Interviewer: Which surface of the target, putative integration host factor subunit alpha, does this nanobody cover?

Designer: Mainly a stretch of helix and the loop after it, where glutamates lie beside leucines. The structures and changes in binding I describe are all computed, not measured.

Interviewer: The target sequence is: MTKKEFIELYFRKGKFSTKTEAEKAMTSFLETLEEVALLNENILFSGFGKFEVVEKAERLGRNPKTGEEVRIPAKKSMKFKPGKSLDEKLNN

The starting nanobody, numbered sequentially rather than by an antibody scheme, is: QVQLVESGGALVQPGGSLRLSCAASGFTSRIKFFRWYRQAPGKEREWVAGMLAYTPFESYEDSVKGRFTISRDDARNTVYLQMNSLKPEDTAVYYCNVISLGSYWGQGTQVTVSS

The first round changes binder lysine 32 to arginine in CDR1 and serine 59 to asparagine in CDR2. What happens?

Designer: The starting design has no reliable placement, so the old contacts are unknown. Predicted binding is improved, and both substitutions are kept. Arg32 forms salt bridges with target Glu34 and Glu35, while Asn59 hydrogen-bonds to target Glu41 and the Leu39 backbone. Either substitution could be responsible.

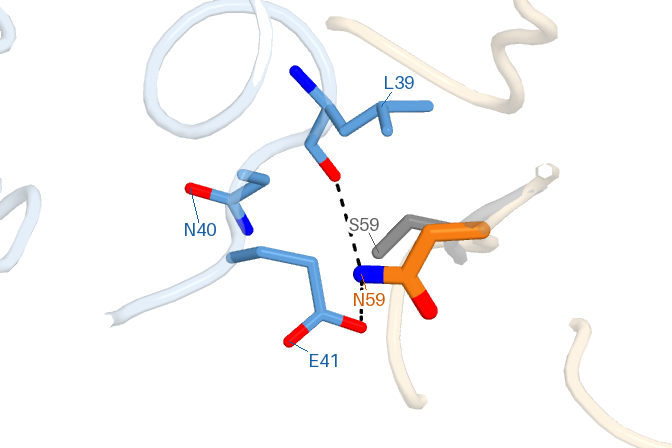
Serine 59 to asparagine, with the old side chain gray, the new one orange, and target Leu39, Asn40 and Glu41 blue. Dashes in these pictures mark polar contacts in a single prediction; only those that persist from model to model count as bonds in the text.

Interviewer: What about glycine 50 to leucine with asparagine 59 to isoleucine, both in CDR2?

Designer: Gly50 grazes target Leu39, and Asn59 makes those hydrogen bonds. Predicted affinity is far lower than for the best design so far, and the variant cannot be placed reliably. Leucine may crowd the interface, or isoleucine may cost polar contacts.

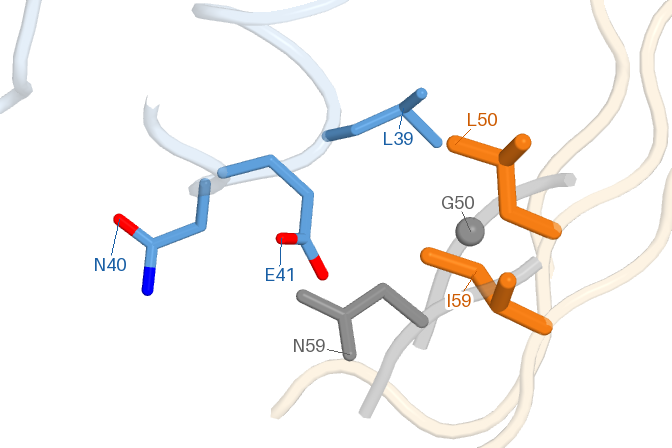
Glycine 50 to leucine and asparagine 59 to isoleucine, near target Leu39, Asn40 and Glu41.

Interviewer: And binder glutamate 58 to valine, in the same loop?

Designer: That glutamate only brushes target Leu39. Predicted binding is essentially unchanged, so glutamate stays. Valine is equally peripheral, which probably explains it, although binder Asn59 gains a hydrogen bond to the target's Asn40 backbone.

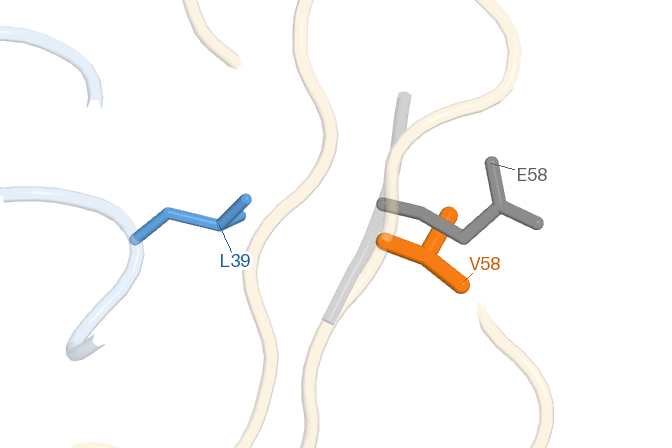
Glutamate 58 to valine, beside target Leu39.

Interviewer: Next door, what does phenylalanine 57 to arginine do?

Designer: Phe57 makes only glancing contact with target Leu39. The predicted effect is positive, and arginine is carried forward. It forms a salt bridge with target Glu41, apparently giving an underused position a charged partner.

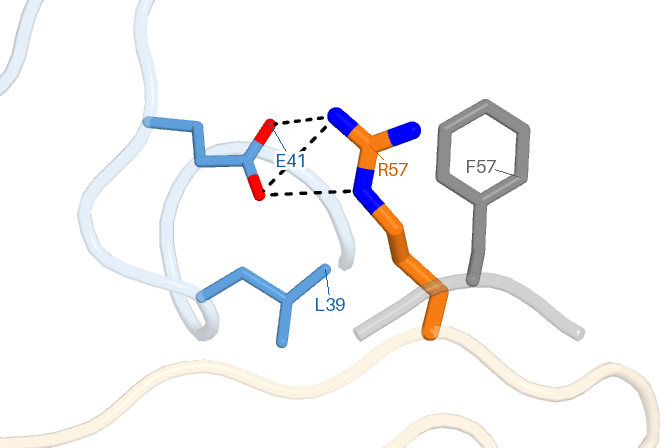
Phenylalanine 57 to arginine, with target Leu39 and Glu41.

Interviewer: How does leucine 52 to tyrosine fare in CDR2?

Designer: Leu52 rests against target Glu35. The variant is expected to be a weaker binder. Tyrosine reaches both Glu35 and Leu39 on the target, but binder Arg32 loses its packing against target Glu31, so the larger ring may disturb its neighbours.

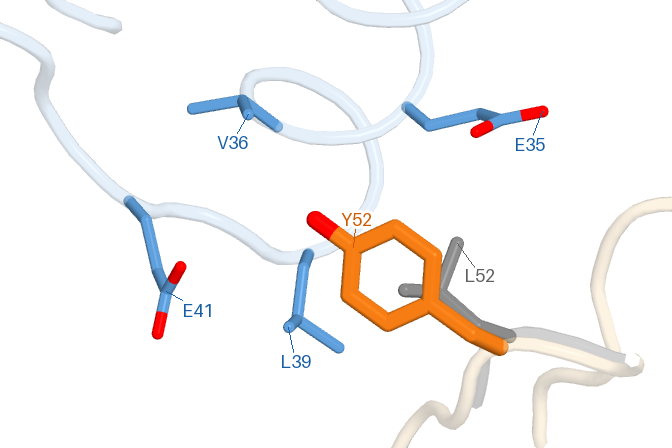
Leucine 52 to tyrosine, among target Glu35, Val36, Leu39 and Glu41.

Interviewer: Back in CDR1, what about arginine 32 to isoleucine?

Designer: Arg32 pairs with target Glu34 and Glu35, lies against Glu31 and hydrogen-bonds to its backbone. Predicted binding is greatly reduced, with no dependable arrangement of the complex. A short hydrophobic side chain presumably cannot satisfy this acidic cluster.

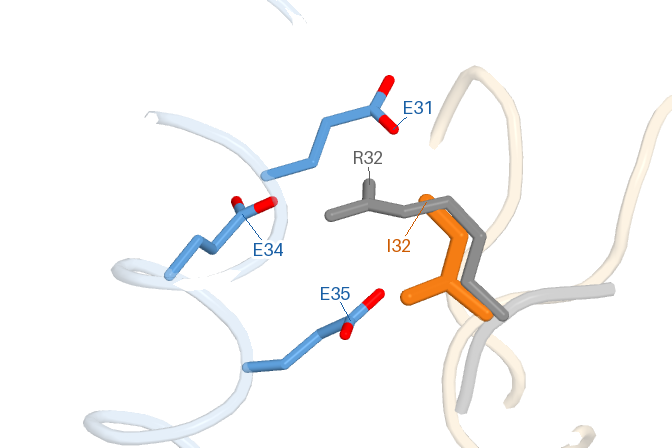
Arginine 32 to isoleucine, overlaid on the earlier design's pose beside target Glu31, Glu34 and Glu35.

Interviewer: Suppose arginine 32 to tyrosine comes with arginine 57 to serine?

Designer: These arginines bridge to target Glu34, Glu35 and Glu41. The predicted effect is strongly negative, and the binder's position becomes uncertain. Removing positive charge at both ends of an acidic patch is the likely cause, though the two shares cannot be separated.

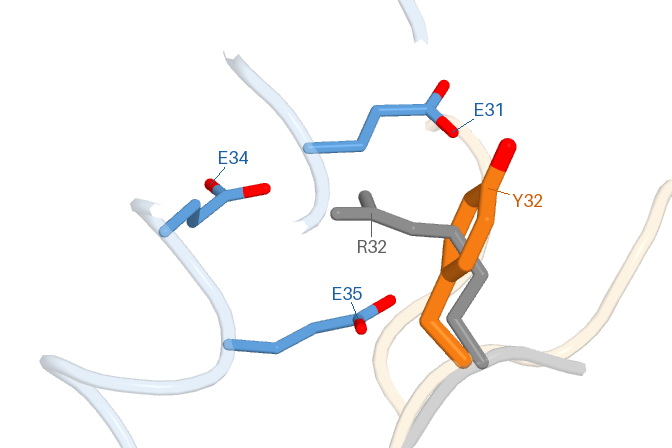
Arginine 32 to tyrosine, superimposed on the earlier design's pose near target Glu31, Glu34 and Glu35.

Interviewer: What follows from phenylalanine 33 to tyrosine in CDR1?

Designer: Phe33 sits against target Glu35, Leu38 and Leu39. Predicted affinity is lower. Tyrosine keeps those contacts and adds hydrogen bonds to the Glu35 and Leu39 backbones, but binder Arg32 loses its salt bridge to target Glu35 and its packing against Glu31. Accommodating the hydroxyl seems to cost more than it returns.

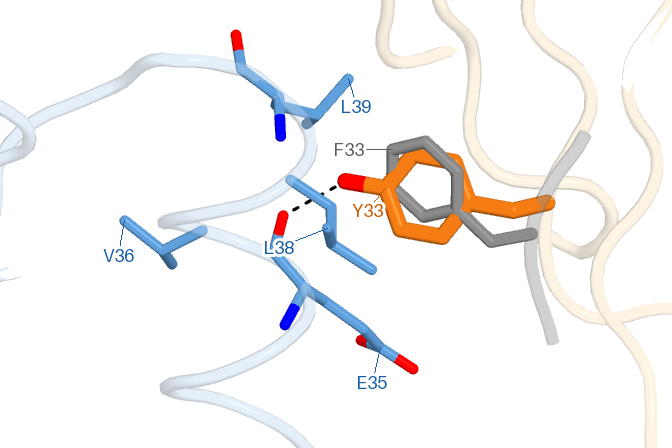
Phenylalanine 33 to tyrosine, with target Glu35, Val36, Leu38 and Leu39.

Interviewer: And arginine 57 to tyrosine?

Designer: Arg57 pairs with target Glu41. Predicted binding is reduced. Tyrosine contacts target Leu39 and hydrogen-bonds to Glu41, while binder Asn59 shifts its packing from Leu39 to Glu41 and binder Arg32 stops packing against target Glu31. A neutral hydrogen bond is probably a poor replacement for the charge pair.

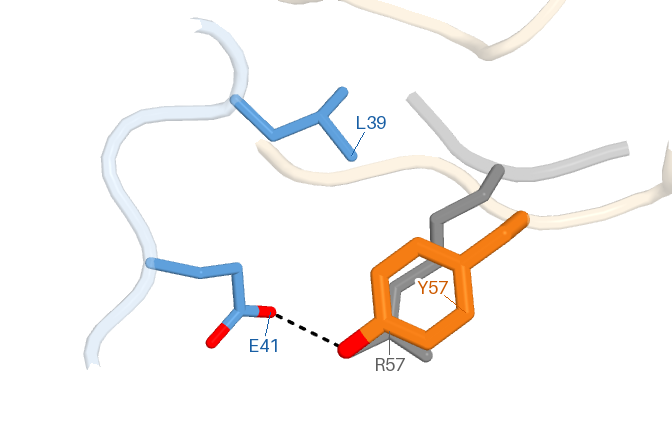
Arginine 57 to tyrosine, beside target Leu39 and Glu41.

Interviewer: What does arginine 32 to histidine give?

Designer: Arg32 engages target Glu31, Glu34 and Glu35. A much weaker binder is expected, and no trustworthy binding geometry emerges. Histidine is shorter and mostly neutral, so polarity alone appears insufficient here.

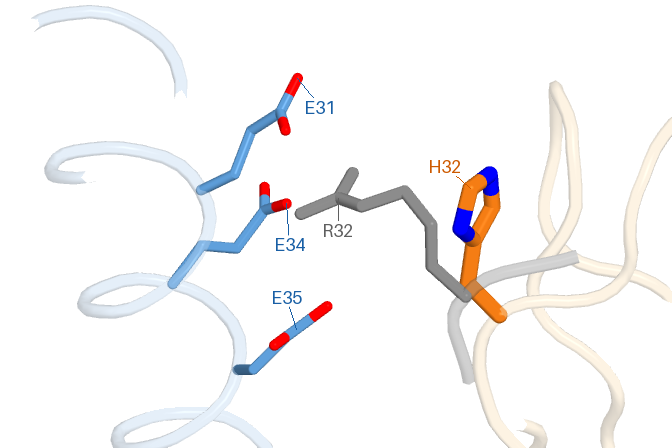
Arginine 32 to histidine, near target Glu31, Glu34 and Glu35.

Interviewer: How about glycine 50 to threonine with arginine 57 to serine?

Designer: Gly50 lightly touches target Leu39, and Arg57 bridges to target Glu41. Predicted affinity is much lower, leaving the contacts unresolved. Added bulk at position 50, lost charge at 57, or both could explain it.

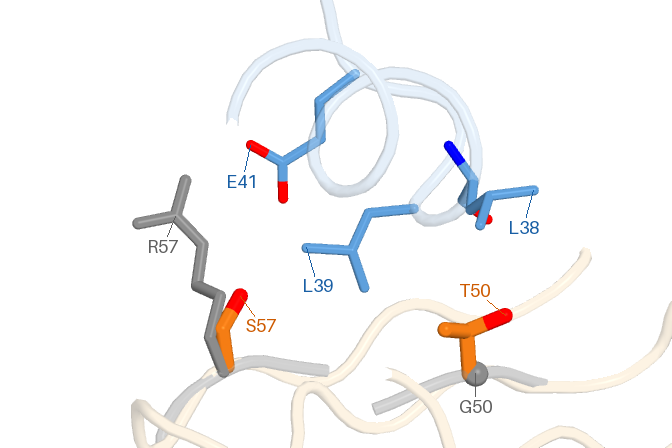
Glycine 50 to threonine and arginine 57 to serine, overlaid on the earlier design's pose by target Leu38, Leu39 and Glu41.

Interviewer: This round combines phenylalanine 33 to tryptophan and asparagine 59 to aspartate. What is the result?

Designer: Phe33 contacts target Glu35, Leu38 and Leu39, and Asn59 hydrogen-bonds to the Leu39 backbone. Predicted binding is sharply reduced, without a credible placement. Tryptophan may be too large, while aspartate's side chain cannot donate that hydrogen bond and may repel target Glu41.

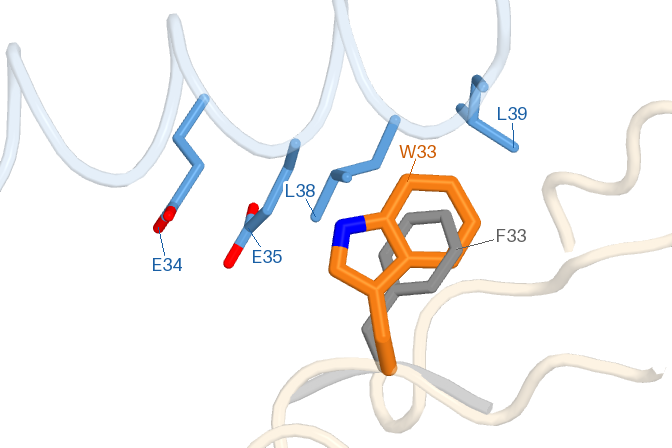
Phenylalanine 33 to tryptophan, laid over the earlier design's pose with target Glu34, Glu35, Leu38 and Leu39.

Interviewer: And asparagine 59 to glutamine alone?

Designer: Asn59 lies against target Leu39 and bonds to its backbone. The predicted effect is about neutral, so asparagine remains. Glutamine still touches Leu39 but hydrogen-bonds to target Glu41 instead, and binder Trp47 loses contact with target Asn40. It looks like an even trade between amides.

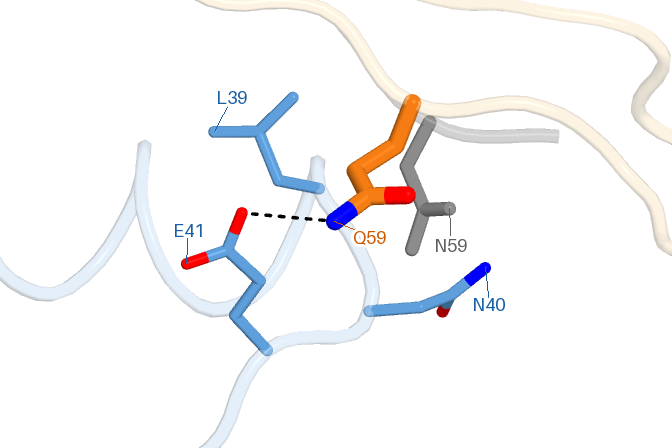
Asparagine 59 to glutamine, with target Leu39, Asn40 and Glu41.

Interviewer: What of tyrosine 54 to phenylalanine in CDR2, with isoleucine 99 to threonine in CDR3?

Designer: Tyr54 touches and hydrogen-bonds to target Glu35, while Ile99 skims target Leu38. The predicted effect is negative. Neither replacement holds a consistent target contact. The missing tyrosine hydroxyl is a plausible cause, but the smaller, more polar threonine may contribute.

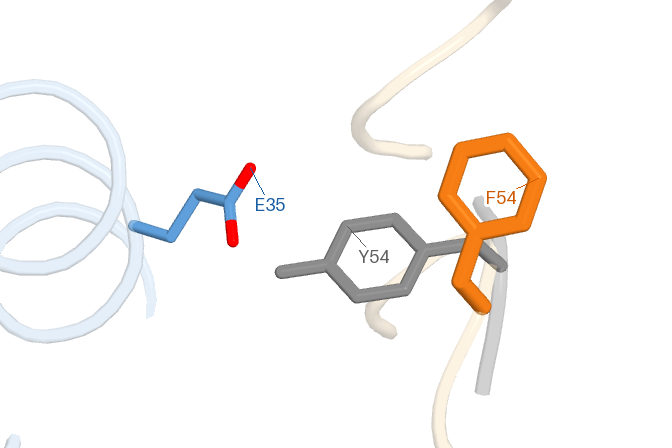
Tyrosine 54 to phenylalanine, beside target Glu35.

Interviewer: How does leucine 52 to histidine turn out?

Designer: Leu52 leans on target Glu35. Predicted affinity is lower with histidine. The complex is too uncertain for contacts to explain why.

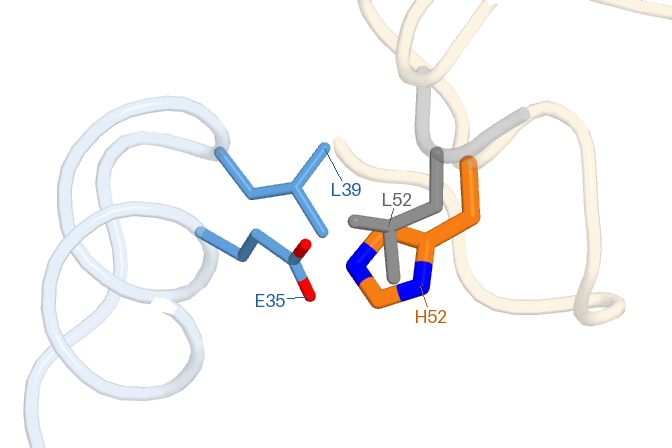
Leucine 52 to histidine, near target Glu35 and Leu39.

Interviewer: And arginine 32 to glycine?

Designer: Arg32 spans target Glu31, Glu34 and Glu35. This is expected to be a far weaker binder, and it finds no convincing position. As with isoleucine and histidine, losing the long, charged side chain probably removes an anchor.

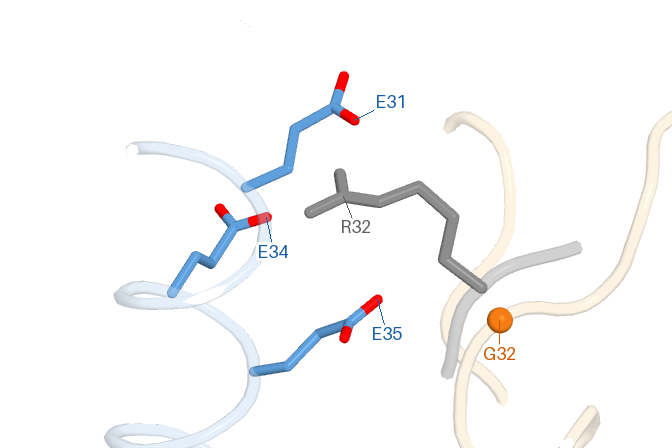
Arginine 32 to glycine, superimposed on the earlier design's pose beside target Glu31, Glu34 and Glu35.

Interviewer: What happens with phenylalanine 33 to methionine?

Designer: The ring lies against target Glu35, Leu38 and Leu39. Predicted binding is improved, making this the best design so far. Methionine touches the same residues, and binder Arg32 gains packing against target Glu35. A slimmer, flexible hydrophobic chain may let that arginine settle closer.

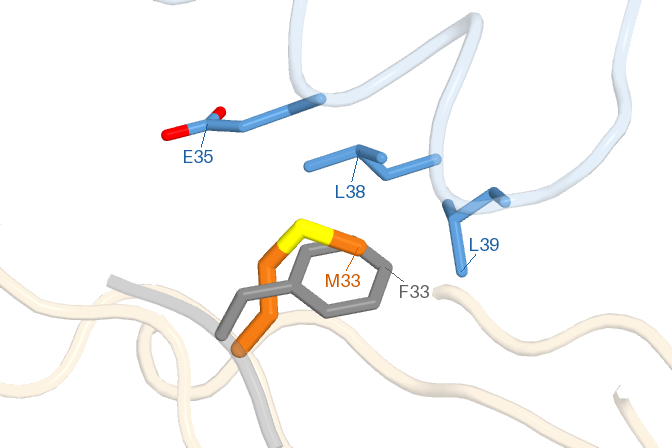
Phenylalanine 33 to methionine, with target Glu35, Leu38 and Leu39.

Interviewer: From there, what about methionine 33 to leucine with leucine 52 to tyrosine?

Designer: Met33 covers target Glu35, Leu38 and Leu39, and Leu52 meets Glu35. Predicted affinity is higher, and both substitutions are kept. Leu33 retains methionine's contacts, while Tyr52 touches target Glu35 and Leu39 and hydrogen-bonds to Glu41. Binder Arg35 also gains packing against target Leu39. Tyr52 was unfavorable alongside Phe33, so a smaller residue at 33 may make room for it, though neither substitution is isolated here.

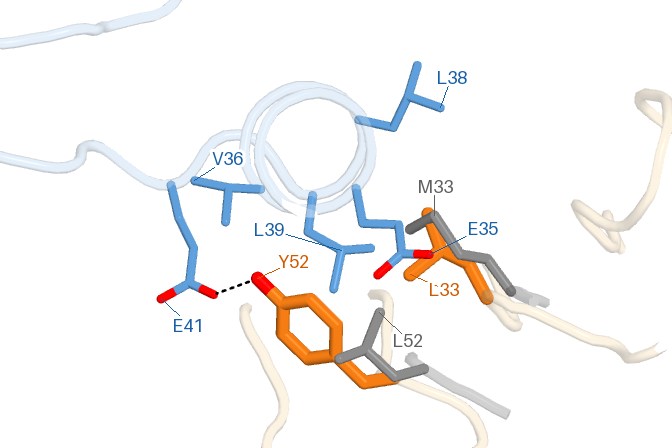
Methionine 33 to leucine and leucine 52 to tyrosine, among target Glu35, Val36, Leu38, Leu39 and Glu41.

Interviewer: Which design is best overall?

Designer: That one, carrying Arg32, Leu33, Tyr52, Arg57 and Asn59. Its predicted binding is greatly improved over the start, with moderate confidence in the modelled interface.

Its sequence is: QVQLVESGGALVQPGGSLRLSCAASGFTSRIRLFRWYRQAPGKEREWVAGMYAYTPRENYEDSVKGRFTISRDDARNTVYLQMNSLKPEDTAVYYCNVISLGSYWGQGTQVTVSS

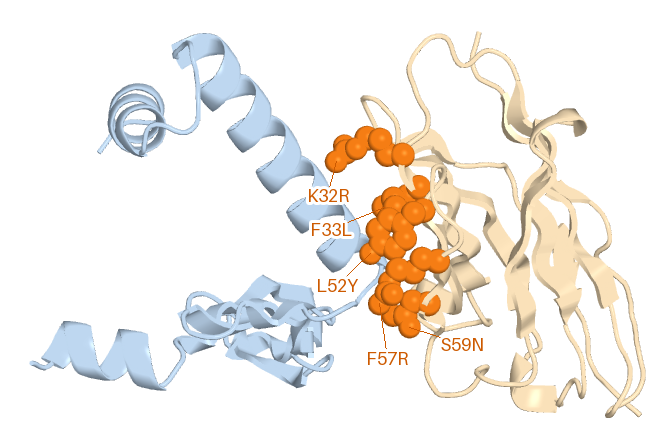
The whole final complex, with the target pale blue, the binder pale orange, and side chains that differ from the start as orange spheres.

Interviewer: What does this target want from a binder?

Designer: The predictions favor positive charge around a compact hydrophobic contact. Binder Arg32, facing target Glu34 and Glu35, has the clearest support, followed by Arg57 facing target Glu41. Between them, position 33 suits methionine or leucine against target Leu38 and Leu39, with Tyr52 favored in the company of Leu33. Binder position 59 accepts either amide, and valine at 58 makes little difference.

The predictions argue against removing either arginine, putting tyrosine at 33, or placing tyrosine or histidine at 52 alongside Phe33. Less certainly, because the evidence comes from paired substitutions, they favor keeping binder Gly50, Tyr54 and Ile99, and avoiding tryptophan at 33 and isoleucine or aspartate at 59.